Tuning a minibinder against a DUF2750 protein

The target was a DUF2750 domain-containing protein from Alcanivoracaceae.

Target sequence: MTYSLDSTQLRKAMSLPADERYDYFVKQAVTHNEIWSLAQGDDWVALRAEDEECLPVWPHPDMAAAWAGDDWAGYSPAVIHLDVWLERWLPGMTDDETSVAIMPGDDDESVVVSPGELQQSLVAAMLEIKPKKG

Starting binder: RKTLKLVPFREELREAETPEERQLIALMEQIFRFSRPPDEESAREKLEFVREALELARRVYEKRPSEEIAGLIRILERRERRLERIIAEFERQ

The predicted pose of the binder on its target:
């Protein structure tokens, strides 16, 4: 079950500068335990940034849907829960030399980070947000 | 941390004008980005598709150089090396 996000909150978040969208993504993903991307069956969206292959991610399905354009007709938001993301996806993407594009906006730009760097940011946020459970 | 422009993987060949560009698009449909081949036969089949795509991409680049094709070539070369490592791992078992 996905947390509520109205259109005003969506527009505000998606209008942030890329560096701020990175921080926003990390906080939301840790708070709600959800990573969203776009998929059609088993095929996930693939993007290129310079010469790096990357997977785009958002903290909410409506943000992923808002970004999707004509080239991604037939793809729909698909969730990767935070534990599966950390345990299976990020290690697999390290093996495949695939980077992560964090919360692409209307300008088709985002912070692009290695799986290892993203893992460090998420773990640090987990310690900061949920220190008693740590 | 770098902010980078994102390009759909398929967009650089979206308006293919030559038979070779159309062939390259068809081969890209056979290449999966995020799945590890489950066995040696599947890995070898995928490697063949990557090598065919590389050959075509290099010919396309030679006739009509672009950064979009150069980037695709670099991605395909990385995928080729990854598949070669995967096959070597299967052979050691």
């Amino acid at each position: 079950m996905t947390y509520s996000l109205d259109s005003t909150q969506l527009r505000k978040a998606m209008s942030l500068p890329a560096d701020e969208r990175y921080d926003y993504f990390v906080k939301q993903a840790v708070t709600h335990n959800e990573i969203w991307s776009l998929a059609q069956g088993d095929d996930w969206v693939a993007l290129r940034a310079e010469d790096e292959e990357c997977l785009p991610v958002w903290p909410h399905p409506d943000m992923a849907a808002a970004w999707a354009g004509d080239d991604w007709a037939g793809y729909s938001p698909a969730v990767i829960h935070l534990d599966v993301w950390l345990e299976r996806w990020l290690p697999g993407m390290t093996d495949d030399e695939t980077s992560v594009a964090i919360m692409p906006g209307d300008d088709d730009e985002s912070v692009v980070v290695s799986p290892g760097e993203l893992q460090q940011s998420l773990v640090a946020a987990m310690l900061e947000i949920k220190p008693k459970k740590g | 941390r770098k902010t980078l422009k994102l390009v759909p993987f398929r967009e650089e060949l979206r308006e293919a004008e030559t038979p070779e560009e159309r062939q390259l698009i068809a081969l890209m449909e056979q290449i999966f980005r995020f799945s590890r081949p489950p066995d040696e036969e599947s890995a070898r089949e995928k490697l063949e598709f990557v090598r065919e795509a590389l050959e075509l991409a290099r010919r396309v680049y030679e006739k009509r150089p672009s950064e979009e094709i150069a980037g695709l070539i670099r991605i395909l070369e990385r995928r080729e090396r990854r598949l070669e490592r995967i096959i070597a791992e299967f052979e050691r078992q």

All structures and binding effects described here were computed, and none was measured.

Round 1 changed the binder's Phe32 to Arg and Arg33 to Leu, and the predicted verdict was little change. Neither the starting binder nor this variant settled into a reliable position on the target, so these loop residues had no contacts to compare.

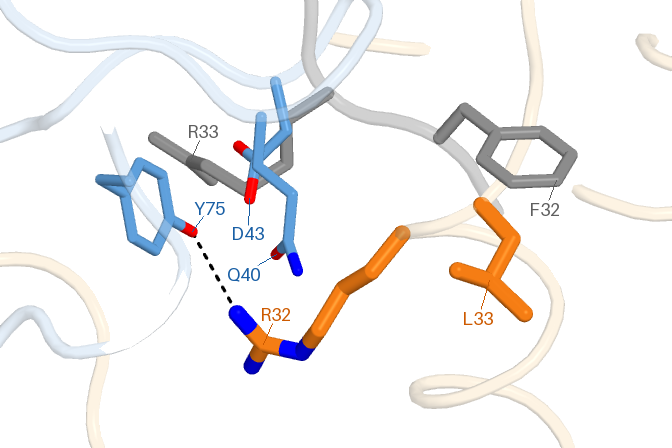
Phe32 to Arg and Arg33 to Leu near target Gln40, Asp43 and Tyr75, with old side chains gray, new ones orange and target residues blue. Each close-up shows one of several predicted models, with close polar atoms joined by dashes; the text counts only contacts that most of the models share.

Judged against the running best, still the starting binder, Phe32 to Asn with Arg82 to Lys left predicted binding about the same. A polar loop residue and a different positive side chain in the third helix still gave no dependable docking.

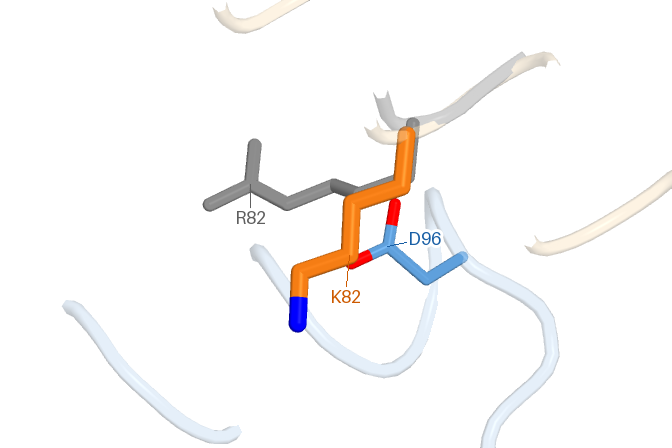
Arg82 to Lys near target Asp96, with the old binder overlaid on the new pose.

With Lys5 to Arg and Pro8 to Ala in round 3, the binder's predicted hold tightened greatly, and a credible complex appeared. Arg5, in the first strand, only grazed the target's Arg48, Ala49, Asp108 and Glu109, while Ala8, in the following loop, rested against target Trp72. Removing proline may have freed the loop to fit, but the substitutions came together and neither could claim the credit. This became the running best.

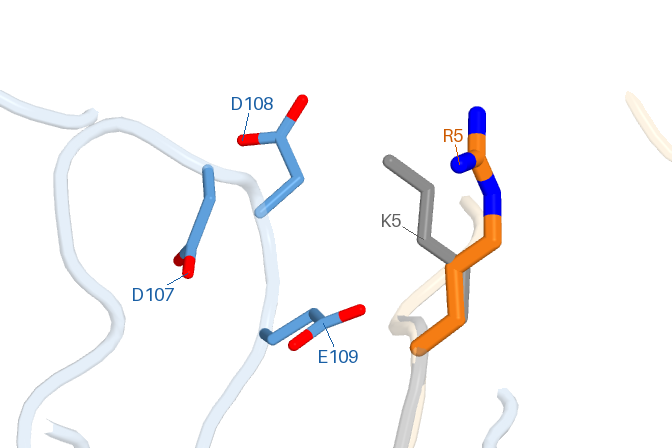
Lys5 to Arg beside target Asp107, Asp108 and Glu109.

For Leu4 to Val with Glu12 to Asp, the computed verdict was much worse. Val4 kept leucine's packing on target Ala49, Glu50 and Val112 and its backbone hydrogen bond with Ser110. The shorter Asp12, in the loop, kept a salt bridge to target Arg48 but no longer packed against it. Hydrogen bonds from binder Glu68 to Arg48 and from binder Arg85 to target Asp95 also disappeared. Either substitution could have been responsible.

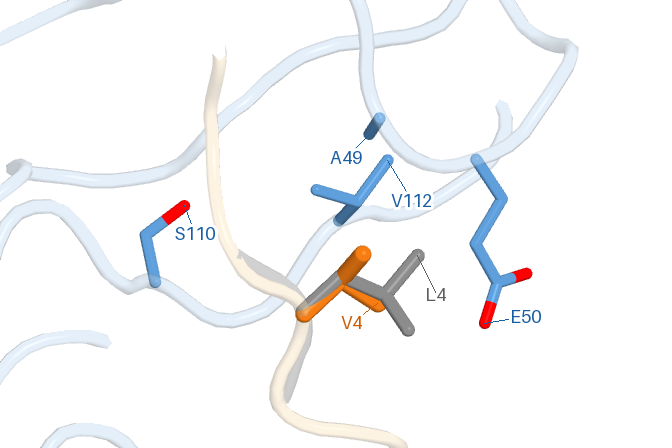
Leu4 to Val among target Ala49, Glu50, Ser110 and Val112.

Set against the running best, Arg10 to Glu sharply diminished predicted binding. From the loop, arginine had hydrogen-bonded to the backbone of target Asp71 and lain against Trp72, whereas glutamate found no lasting partner. A negative side chain probably suited this spot poorly, since it could not donate that bond and would be repelled by the aspartate.

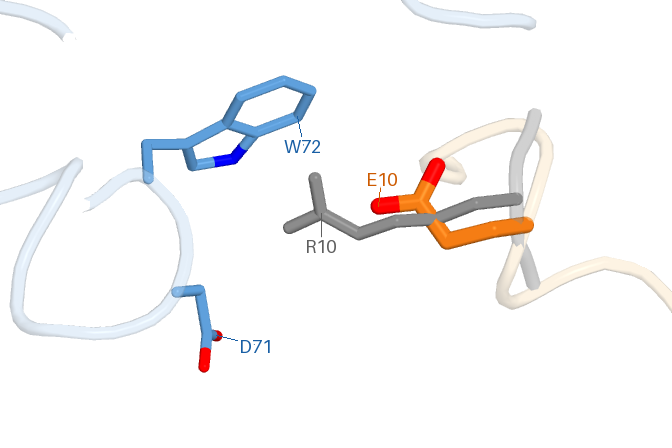
Arg10 to Glu near target Asp71 and Trp72.

Once Leu6 to Ile was in place in round 6, the modelled hold tightened. This loop residue kept its backbone bond with target Asp108 and its packing on Ala101 and Pro104, while trading packing on Leu47, Asp108 and Glu109 for Ser110. Binder Ile75 and Arg79 now leaned on target Glu53, though binder Lys2 lost a salt bridge to Glu50. Isoleucine branches closer to the backbone and may have seated this extended stretch better. It joined the running best.

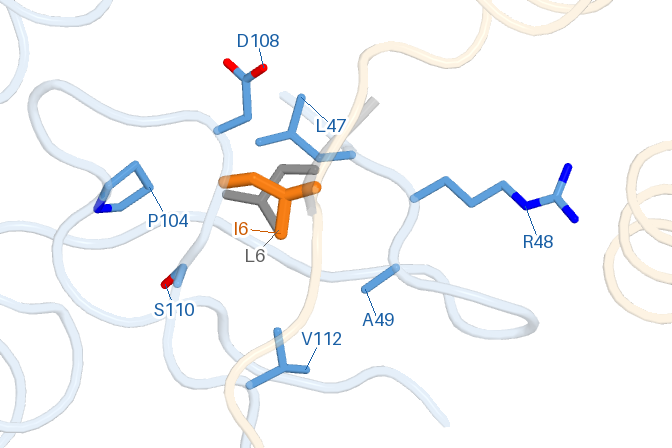
Leu6 to Ile with target Leu47, Arg48, Ala49, Pro104, Asp108, Ser110 and Val112.

Round 7 paired Gly71 to Phe with Arg82 to Tyr, both in the third helix, and the predicted verdict was far worse. The phenyl ring pressed on target Arg48 and Asp51, which glycine had only brushed. Tyr82 still touched target Asp96 but could not keep arginine's salt bridge. Binder Arg36 gained contacts with target Asp42 and Trp89, while binder Arg10 let go of Asp71 and Trp72. Added bulk, lost charge or both may have been to blame.

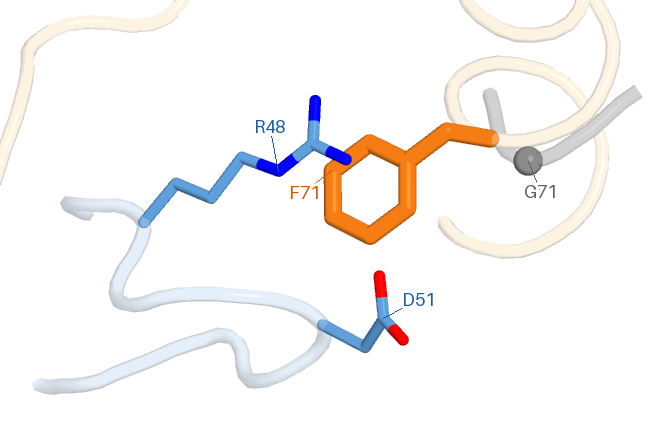
Gly71 to Phe beside target Arg48 and Asp51, with the old binder overlaid on the new pose.

Compared with the running best, Thr3 to Tyr gave much weaker predicted binding. The strand's threonine had packed on target Glu109, while the larger tyrosine reached Ala18, Asp19 and Val111 instead, and binder Lys2 gained a salt bridge to target Glu52. The contacts offered no clear reason for the drop.

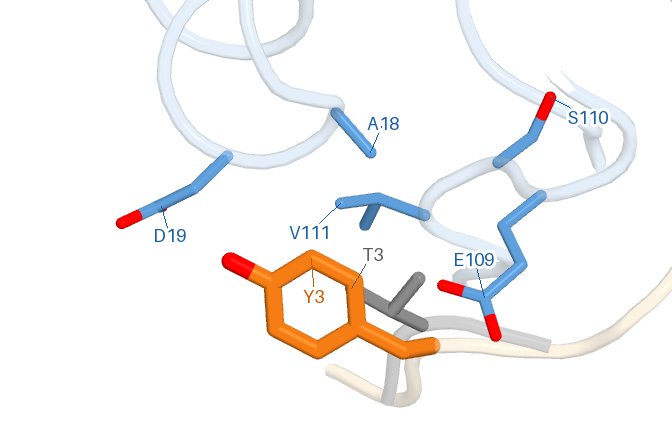
Thr3 to Tyr with target Ala18, Asp19, Glu109, Ser110 and Val111.

With Val7 to Ala, the hold was expected to loosen considerably. This loop position kept its backbone hydrogen bond with target Arg48, and the only loss was binder Arg10's packing on target Trp72. That seemed little for so large an effect, though alanine may also have left the loop more flexible.

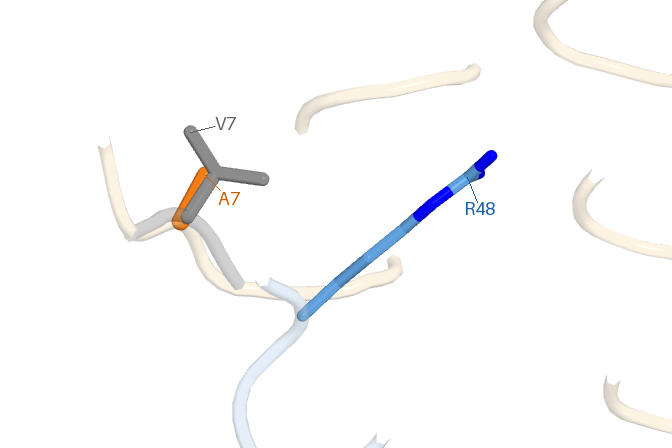
Val7 to Ala beside target Arg48.

Round 10 combined Val7 to Tyr with Glu12 to Asp, and the computed verdict was an improvement. Tyr7 kept the backbone bond with target Arg48 and added packing and another hydrogen bond to that residue, a natural fit for an aromatic ring bearing a hydroxyl. Asp12 preserved glutamate's salt bridge and packing with Arg48, while binder Arg10 came off target Trp72. The new contacts pointed to tyrosine, although this round could not separate the substitutions. Both were carried forward.

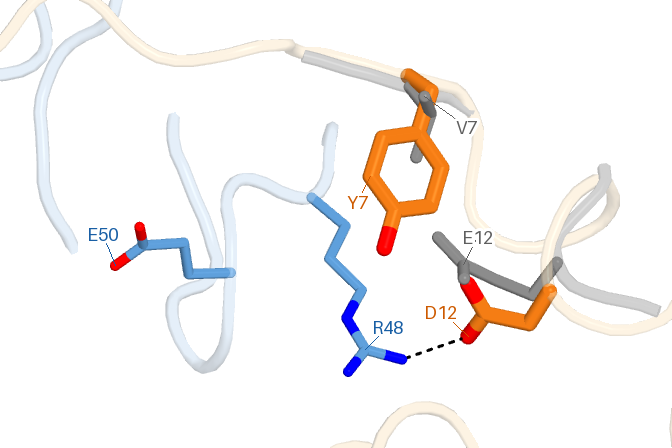
Val7 to Tyr and Glu12 to Asp near target Arg48 and Glu50.

Measured by prediction against that running best, Arg10 to Ala with Glu68 to Arg bound far more weakly. Ala10 lost the hydrogen bond to target Asp71 and made no stable contact. Arg68, in the third helix, kept its backbone bond to target Arg48 but brought positive charge near that arginine. Both were plausible costs, and a new bond from binder Arg85 to target Asp95 did not compensate.

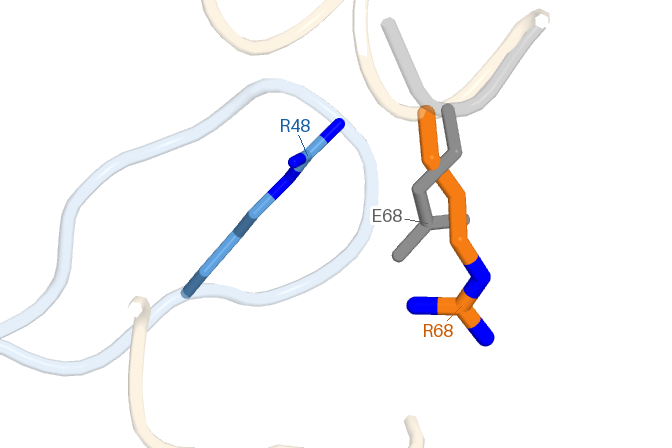
Glu68 to Arg beside target Arg48.

When round 12 changed Tyr7 to Leu, the predicted hold loosened sharply. Only the backbone bond with target Arg48 survived at this position, without tyrosine's packing or extra hydrogen bond. Binder Ile6 also left target Ala101, while binder Thr3 gained a bond to Asp19. Hydrophobic bulk alone apparently could not replace the ring and hydroxyl.

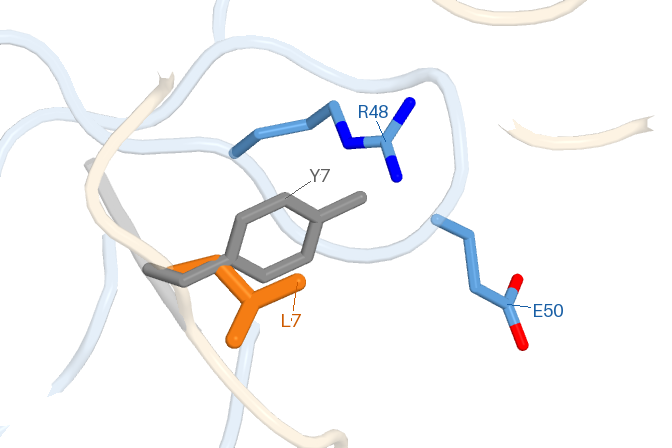
Tyr7 to Leu near target Arg48 and Glu50.

For Gly71 to Tyr, the modelled verdict was much worse. Like phenylalanine earlier, tyrosine packed on target Arg48 and Asp51, and binder Arg36 picked up contacts, now with Asp42, Trp44 and Trp89. Meanwhile binder Ile6, Ala8 and Phe9 came off target Ala101, Trp72 and Ala46, respectively. This lone substitution suggested that a ring here pushed the binder out of its preferred seat.

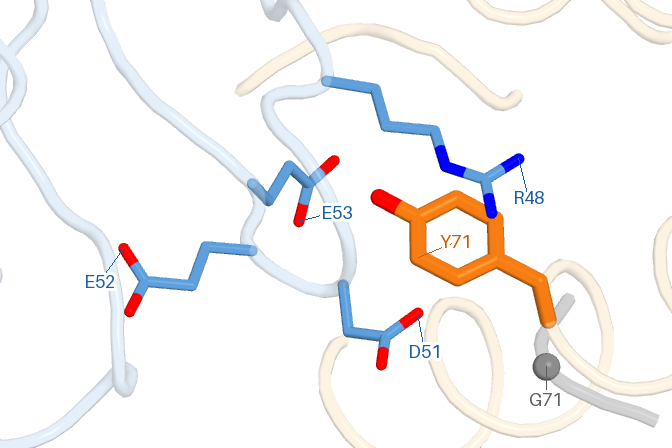
Gly71 to Tyr near target Arg48, Asp51, Glu52 and Glu53, with the old binder overlaid on the new pose.

Relative to the running best, Leu4 to Arg with Arg78 to Ser greatly reduced predicted binding. Arg4 retained leucine's contacts and added salt bridges to target Glu50 and Glu52. In the third helix, Ser78 hydrogen-bonded to target Glu97 but gave up arginine's packing there and its bond to the Asp51 backbone. The new salt bridges did not rescue the pair, and the cost could not be assigned to either substitution.

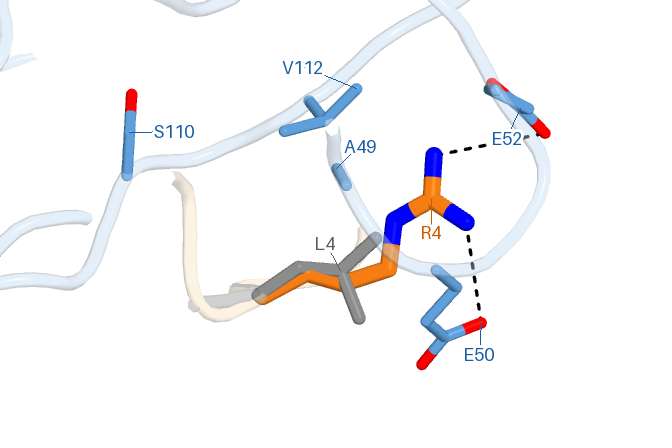
Leu4 to Arg with target Ala49, Glu50, Glu52, Ser110 and Val112.

With Leu4 to Ala alone in round 15, the computed hold loosened. The backbone bond with target Ser110 remained, but the packing on Ala49, Glu50 and Val112 vanished. A methyl group was probably too short to cover that patch.

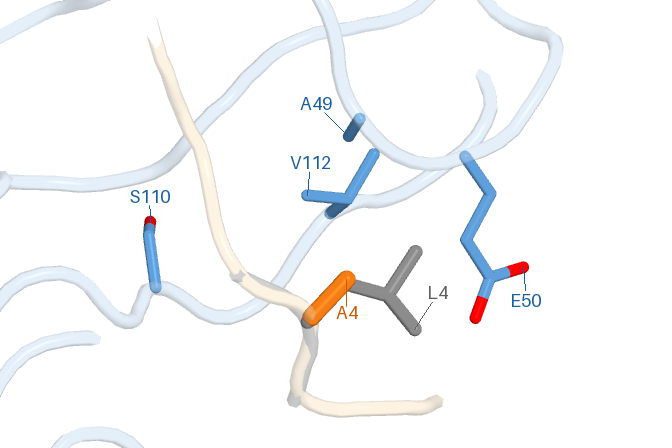
Leu4 to Ala among target Ala49, Glu50, Ser110 and Val112.

For Phe9 to Leu, the predicted verdict was far worse. From the loop, phenylalanine had spread across target Ala46, Leu47, Arg48 and Glu53, whereas leucine reached only Arg48. Binder Ala8, Asp12 and Phe32 lost packing too, suggesting that the broad ring helped position other parts of the interface.

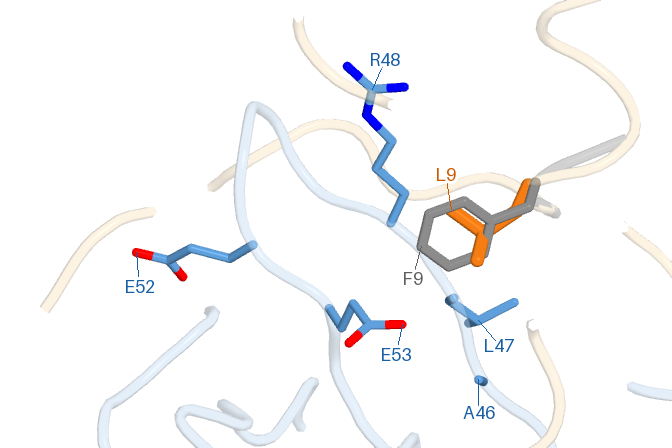
Phe9 to Leu with target Ala46, Leu47, Arg48, Glu52 and Glu53.

Judged against the running best, Tyr7 to Ile gave much poorer predicted binding. Like leucine, isoleucine kept only the backbone bond with target Arg48, and a new bond from binder Arg85 to target Asp95 did not make up the difference. This supported the idea that tyrosine's own grip on Arg48 mattered.

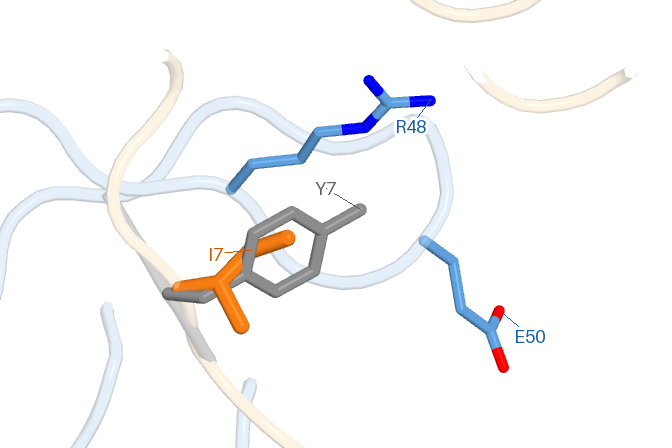
Tyr7 to Ile near target Arg48 and Glu50.

The best design overall was the one from round 10, carrying Lys5 to Arg, Leu6 to Ile, Val7 to Tyr, Pro8 to Ala and Glu12 to Asp. It had a confidently modelled interface and was predicted to bind far better than the start.

Final binder: RKTLRIYAFREDLREAETPEERQLIALMEQIFRFSRPPDEESAREKLEFVREALELARRVYEKRPSEEIAGLIRILERRERRLERIIAEFERQ

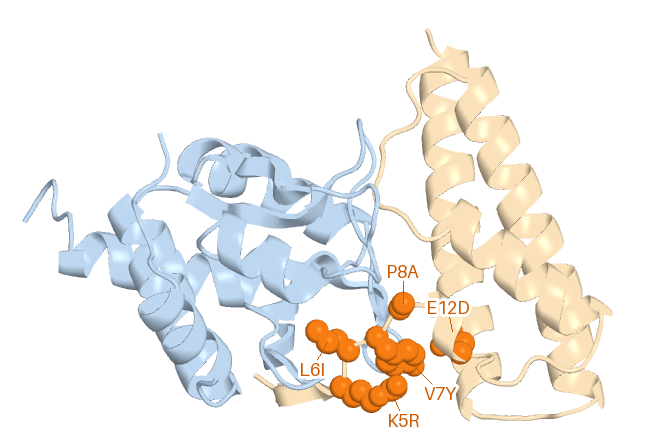
The final complex, with the target pale blue, the binder pale orange and side chains that differ from the start as orange spheres.

The predictions favored a binder whose opening strand and loop lay along the target, with Lys2, Leu4, Ile6 and Tyr7 making backbone bonds to target Val112, Ser110, Asp108 and Arg48, respectively. On that frame, the preferred binder side chains were threonine over tyrosine at 3, leucine over alanine at 4, isoleucine at 6, tyrosine at 7, phenylalanine at 9 and arginine at 10. Target Arg48 was the hub, engaged by binder Tyr7, Phe9, Asp12, Glu68 and Ile75. Binder Arg5 and Ala8 were supported only as a pair.

Other contacts were modelled but never tested alone. Binder Phe34 covered a largely hydrophobic patch including target Val45, Ala46 and Leu55, and binder Arg1, Arg33, Arg74 and Arg79 formed salt bridges with target Asp23, Asp43, Asp51 and Glu53, respectively. The predictions argued against aliphatic replacements for binder Tyr7, leucine in place of Phe9, a negative charge at 10 and an aromatic ring in place of Gly71, even though such a ring added contacts of its own.